The target, an archaeal 16S rRNA aminocarboxypropyltransferase: MLPKKYSGIPRKLPPLLAGNPVNYSKINKLTTVEALASAAFILGNKELCSDLLAKFNWGHTFLELNENLLNDYQSAQSEDDVNSIITEYGYKKE

The starting binder, a nanobody: EVQLVESGGGLVQPGGSLRLSCAASGFTISEYAHSWVRQAPGKGLEWIGEIRIDGGTLYNPSLKSLVTISRDNSKNTLYLQMNSLRAEDTATYYCTALEHGGGIGYDGVLYWGQGTTVTVSS

Computed backbone of the complex, before any changes:
Amino acid sequence: MLPKKYSGIPRKLPPLLAGNPVNYSKINKLTTVEALASAAFILGNKELCSDLLAKFNWGHTFLELNENLLNDYQSAQSEDDVNSIITEYGYKKE
Amino acid sequence: EVQLVESGGGLVQPGGSLRLSCAASGFTISEYAHSWVRQAPGKGLEWIGEIRIDGGTLYNPSLKSLVTISRDNSKNTLYLQMNSLRAEDTATYYCTALEHGGGIGYDGVLYWGQGTTVTVSS
Repeated sequence: MLPKKYSGIPRKLPPLLAGNPVNYSKINKLTTVEALASAAFILGNKELCSDLLAKFNWGHTFLELNENLLNDYQSAQSEDDVNSIITEYGYKKE
Repeated sequence: EVQLVESGGGLVQPGGSLRLSCAASGFTISEYAHSWVRQAPGKGLEWIGEIRIDGGTLYNPSLKSLVTISRDNSKNTLYLQMNSLRAEDTATYYCTALEHGGGIGYDGVLYWGQGTTVTVSS
């Protein structure tokens, strides 16, 4: 159950592109539902990710924009792997 | 130490109303986006809505007319007002905080509370 894994412990999200219409395609401008869906996906629960986003007409857009990033982040084994992914896609800390 | 603590849950009759509270400590709630989510027994998480740093709100379209999210910055507390409650609203309710402050940044942190349980039954 996702709440047990997230309860009381901070969970850092790697950079992702917003699918919501206000911030479309902007890095790290997610709604909270996009953030929650991303966390679910990265932890291996693709069904929950889809269920959360299905409430919104733009939900599929979020997944389409981030397909490669989410798959890579889900497969990452360490913070170093995540940082390598971030660098490869060009989403550097500036 | 960052904490989010939900309260106000309990037993309520169908058709009733309830206001849940989420007390934040270790950070200032007006500097973060916040959401309410719930999980009914045997079901997945359902996102209820959010309040953004600028005070704007966004709601799950299925719940839009039944819920209101607000905050009291002087008490560092978030609220969820729920009206016309039905048995299907029985769930554990959680508040969250998200550090994506609207600027360009590379990392967000998602904080969760421990939850408060609402039971809607006659």

The site centers on the target's T32 and its helical neighbors V33, A35 and L36. The binder's S35, W47, E50 and L98 gather around T32, while its CDR3 loop pairs with the target strand at R11 and L13 and reaches N28 in a nearby loop.

All structures and binding outcomes here are computational estimates, and none has been measured. Residues are numbered sequentially along each chain, and each mutant is compared with the parent sequence, the best design so far.

## Alanine at 105

What does G105→A do in CDR3? Predicted binding stays about the same, so the parent sequence stands. Glycine has no stable contact here, and alanine only grazes the target's K93 and E94.

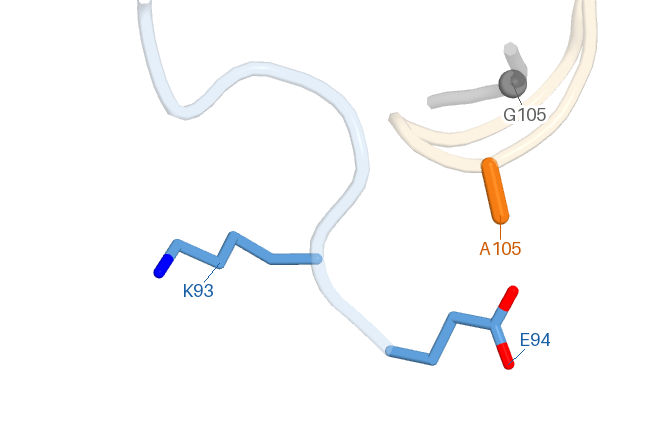
G105→A near target K93 and E94, with the old binder overlaid on the new pose, the old residue gray, the new one orange and the target blue. Here and below, any dashes link polar atoms that lie close in one sampled model; the text goes by what most predictions agree on, which may be fewer bonds.

## Asparagine at 108

How does G108→N fare? It brings a large predicted gain and joins the parent sequence. Asparagine keeps glycine's backbone pairing with target L13 and adds side-chain hydrogen bonds to the target's L13 backbone and N28, probably bracing CDR3 between strand and loop. The pose also shifts: binder V37 meets target L36, and binder H100 reaches target K29 and L30.

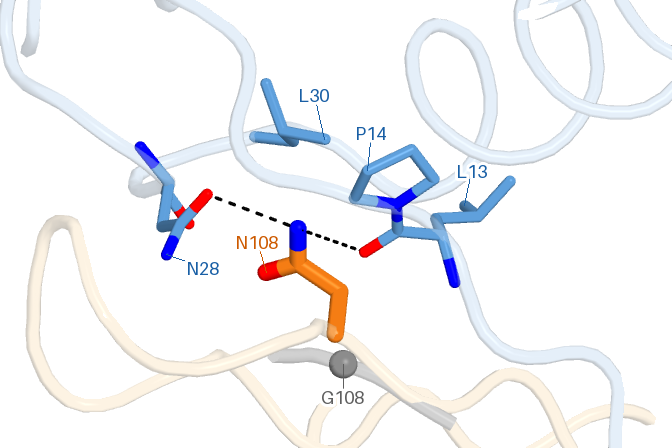
G108→N with target L13, P14, N28 and L30.

## Branched side chains at 33 and 98

What about A33→I + L98→V? The result is a large predicted loss. In CDR1, isoleucine rests against target T32, which alanine only brushed. In CDR3, valine keeps T32 but gives up leucine's contacts with target L30 and A35. Its shorter reach may be the cause, though neither mutation is tested alone.

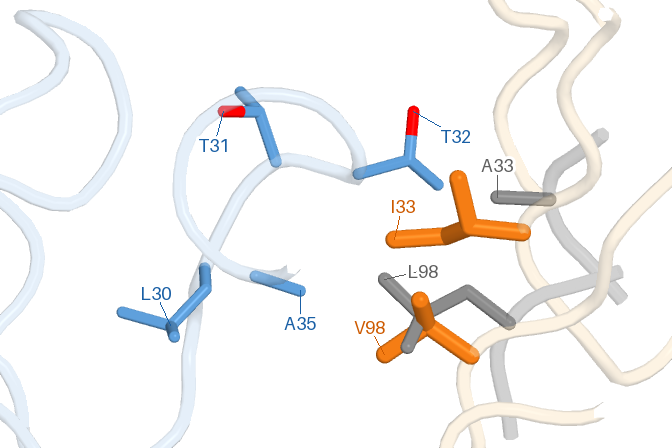
A33→I + L98→V with target L30, T31, T32 and A35.

## Aromatics in CDR2

How does the binder respond to E50→Y + Y59→W? With a large predicted loss, and no reliable bound structure. In the parent sequence, E50 lies against target T31 and hydrogen-bonds to the backbone and side chain of T32, whereas Y59 only skims target F56. A bulky tyrosine probably cannot reproduce glutamate's bonds, but the tryptophan may also contribute.

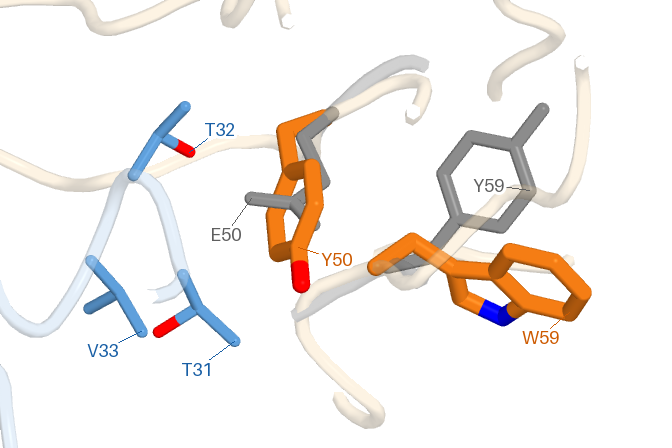
E50→Y + Y59→W overlaid on the earlier pose, with target T31, T32 and V33.

## Phenylalanine at 106

Does removing a hydroxyl with Y106→F matter? The prediction hardly moves, and tyrosine stays. Both residues bond to target N28 through their backbone, which needs no hydroxyl.

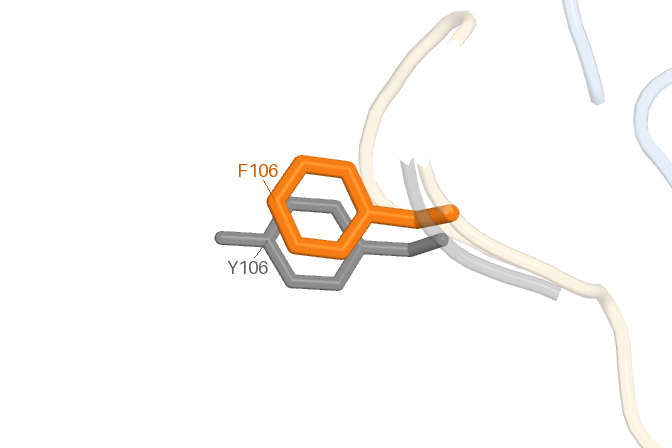
Y106→F, with no target residue close enough to draw.

## Serine at 50, leucine at 105

What comes of E50→S + G105→L? A large predicted loss follows, and the mutant cannot be placed with confidence. Serine can form hydrogen bonds but is probably too short to replace glutamate at target T32. The effect of leucine, at a position with no lasting contact before, cannot be separated out.

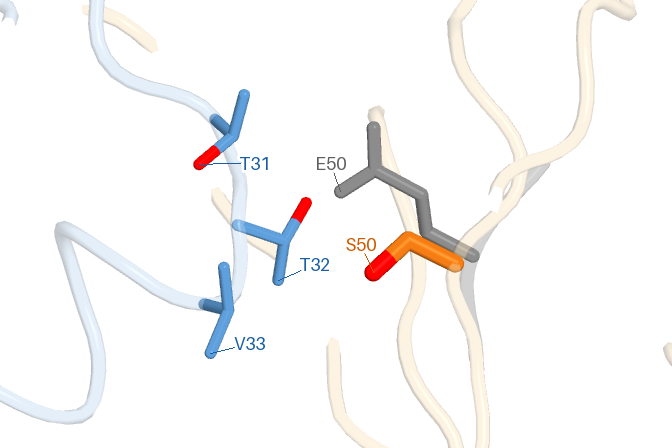
E50→S with target T31, T32 and V33.

## Threonine at 98, aspartate at 105

Where does L98→T + G105→D land? Far below the parent sequence, a large predicted loss with an uncertain binding mode. Threonine is shorter and more polar than leucine, so it may fill the space by target L30, T32 and A35 poorly. The new charge at binder position 105 could matter too.

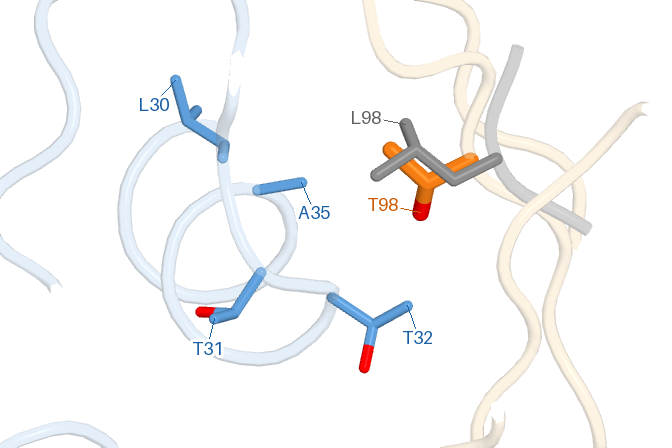
L98→T with target L30, T31, T32 and A35.

## Serine at 98, histidine at 101

What happens with L98→S + G101→H? The predicted loss is large, and no dependable pose emerges. Serine lacks the hydrocarbon bulk that leucine sets against the target helix, while histidine enlarges a residue that only brushed target N28. Either could hurt, although every mutant that shortens L98 has fared badly.

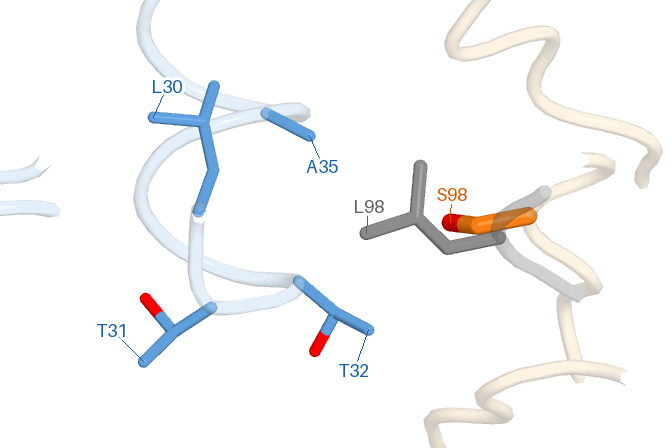
L98→S with target L30, T31, T32 and A35.

## Alanine at 50, arginine at 110

How does E50→A + L110→R compare? It gives a large predicted loss and no trustworthy pose. Alanine cannot make glutamate's hydrogen bonds to target T32, and arginine brings a charge where leucine touched the hydrophobic target L36. Both are plausible costs.

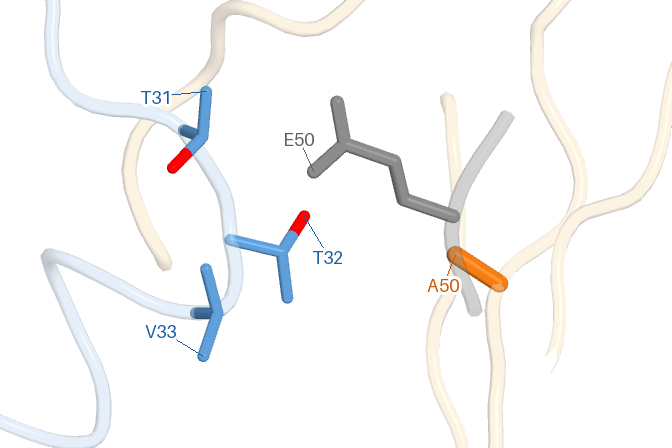
E50→A with target T31, T32 and V33.

## Methionine at 104

Does I104→M make a difference? Predicted binding is essentially level, so isoleucine remains. It sits against target I27 and Y91, while methionine only skims target Y91 and K93. Those side-chain contacts seem to count for little.

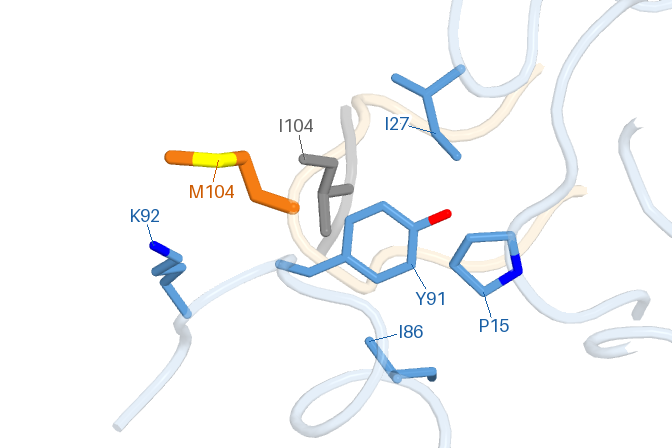
I104→M with target P15, I27, I86, Y91 and K92.

## Glycine at 110

What if L110→G removes a side chain? That is a predicted loss. The contact with target L36 disappears along with the backbone pairing to target R11, and the pose shifts, parting binder L98 from target A35. Flexible glycine may be less able to hold this stretch against the strand.

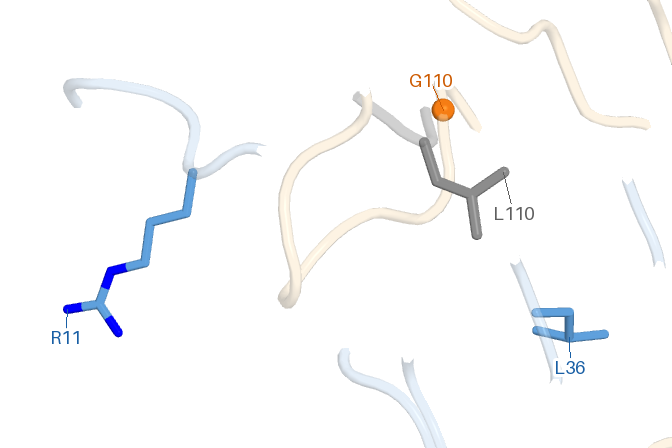
L110→G with target R11 and L36.

## Aspartate at 108

How does N108→D, an acid for an amide, turn out? The swap produces a predicted loss. Backbone pairing with target L13 survives, but the side-chain hydrogen bonds to target L13 and N28 do not. Aspartate has nearly the same shape without a hydrogen-bond donor, suggesting that asparagine's NH₂ group matters.

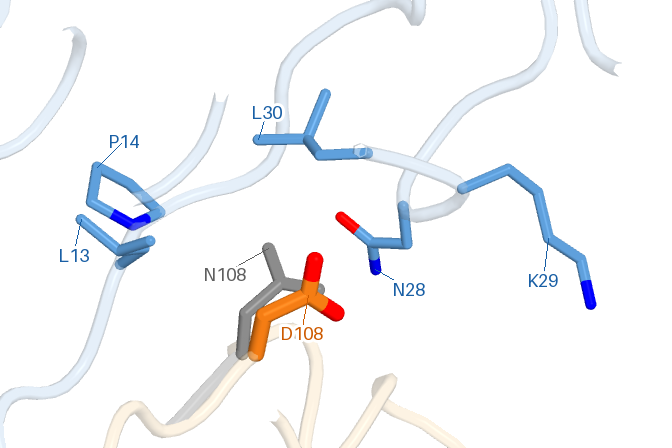
N108→D with target L13, P14, N28, K29 and L30.

## Lysine at 107

What does reversing a charge with D107→K do? It leads to a predicted loss. Aspartate touches target L13 and sits near the similarly charged target E79, so lysine might seem a natural fit. Yet it forms no salt bridge, leaves L13 and only grazes target N28. Relieving the repulsion is apparently not enough.

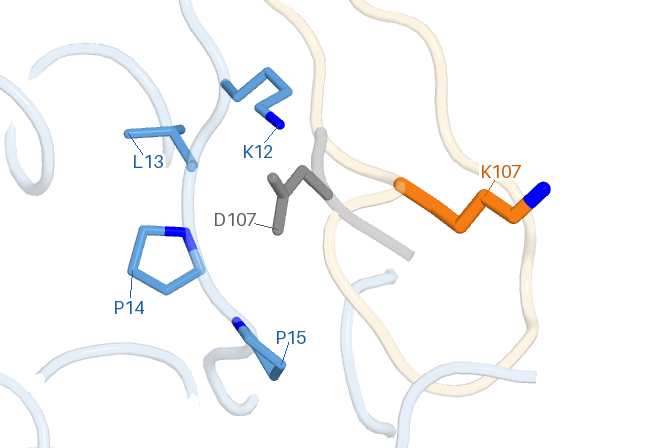
D107→K with target K12, L13, P14 and P15.

## Threonine at 103, tryptophan at 107

What about G103→T + D107→W? This pair yields a predicted gain, and both enter the parent sequence. Tryptophan spreads across target K12, L13, P14, E79, V82 and I86 and hydrogen-bonds to N83, bridging strand and helix. Threonine loses glycine's backbone bond to target N28 and finds no stable partner. The broad, uncharged ring is the likelier contributor, though no mutant isolates it.

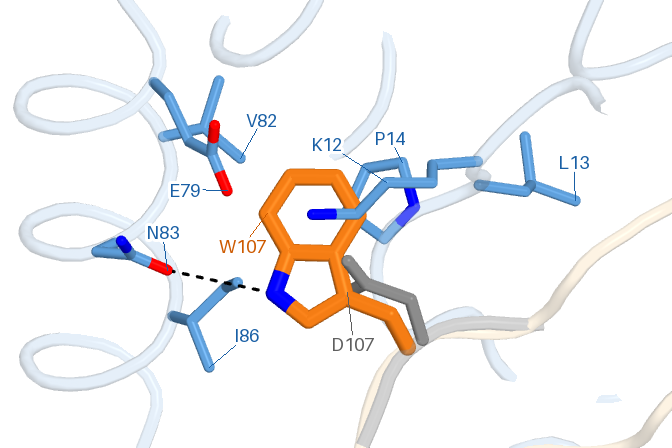
D107→W with target K12, L13, P14, E79, V82, N83 and I86.

## Glycine at 106

How does Y106→G fare beside the new tryptophan? It delivers a predicted gain and is carried forward. Tyrosine's contacts with target P15, I86 and N83 vanish, but the backbone bond to target N28 remains, and binder G106 and I104 now pair with the backbone of target K92. Binder G102 also bonds to N28. Removing the ring may let the two backbones settle together.

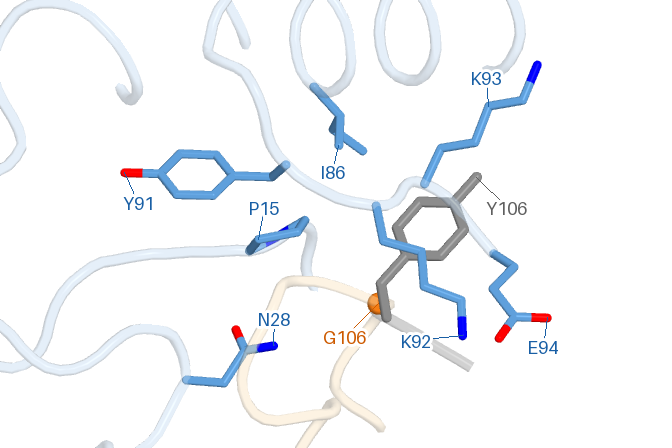
Y106→G with target P15, N28, I86, Y91, K92, K93 and E94.

## Arginine at 35

What does S35→R do in CDR1? It causes a large predicted loss and leaves the bound structure unresolved. Serine fits directly against target T32, among other binder side chains, so there is probably no room for a long, charged arginine.

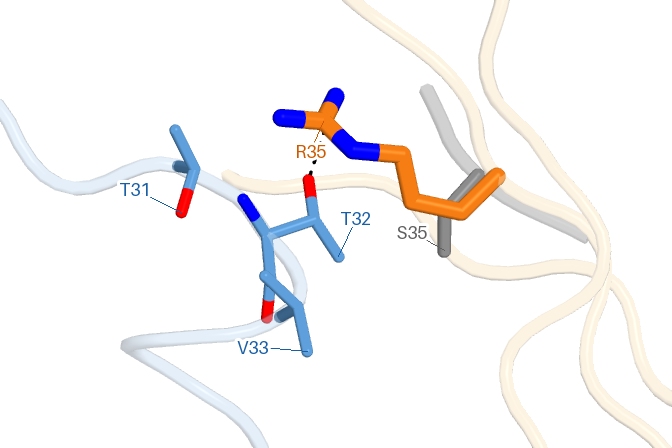
S35→R with target T31, T32 and V33.

## What this target wants

The best design carries G103→T + Y106→G + D107→W + G108→N, a large predicted gain over the start: EVQLVESGGGLVQPGGSLRLSCAASGFTISEYAHSWVRQAPGKGLEWIGEIRIDGGTLYNPSLKSLVTISRDNSKNTLYLQMNSLRAEDTATYYCTALEHGGTIGGWNVLYWGQGTTVTVSS

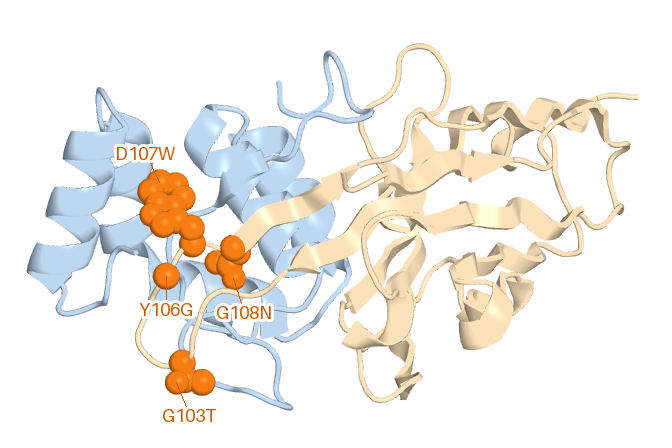
The final complex, with the target pale blue, the binder pale orange and the side chains that differ from the start as orange spheres.

Around target T32, the predictions favor keeping the binder's small S35, hydrogen-bonding E50 and hydrophobic L98, although the evidence for the last two comes only from paired mutations. The framework's W47 and W112 also meet the helical patch but are never varied.

Along the target strand, they favor a broad aromatic at binder position 107, an amide that can donate a hydrogen bond at 108, and leucine at 110. With W107 in place, glycine is preferred at 106, where the backbone meets target K92. Modest swaps at binder positions 104 and 105 make little predicted difference.

The predictions argue against arginine at binder position 35, replacing E50, shortening L98, lysine at 107, aspartate at 108 and glycine at 110.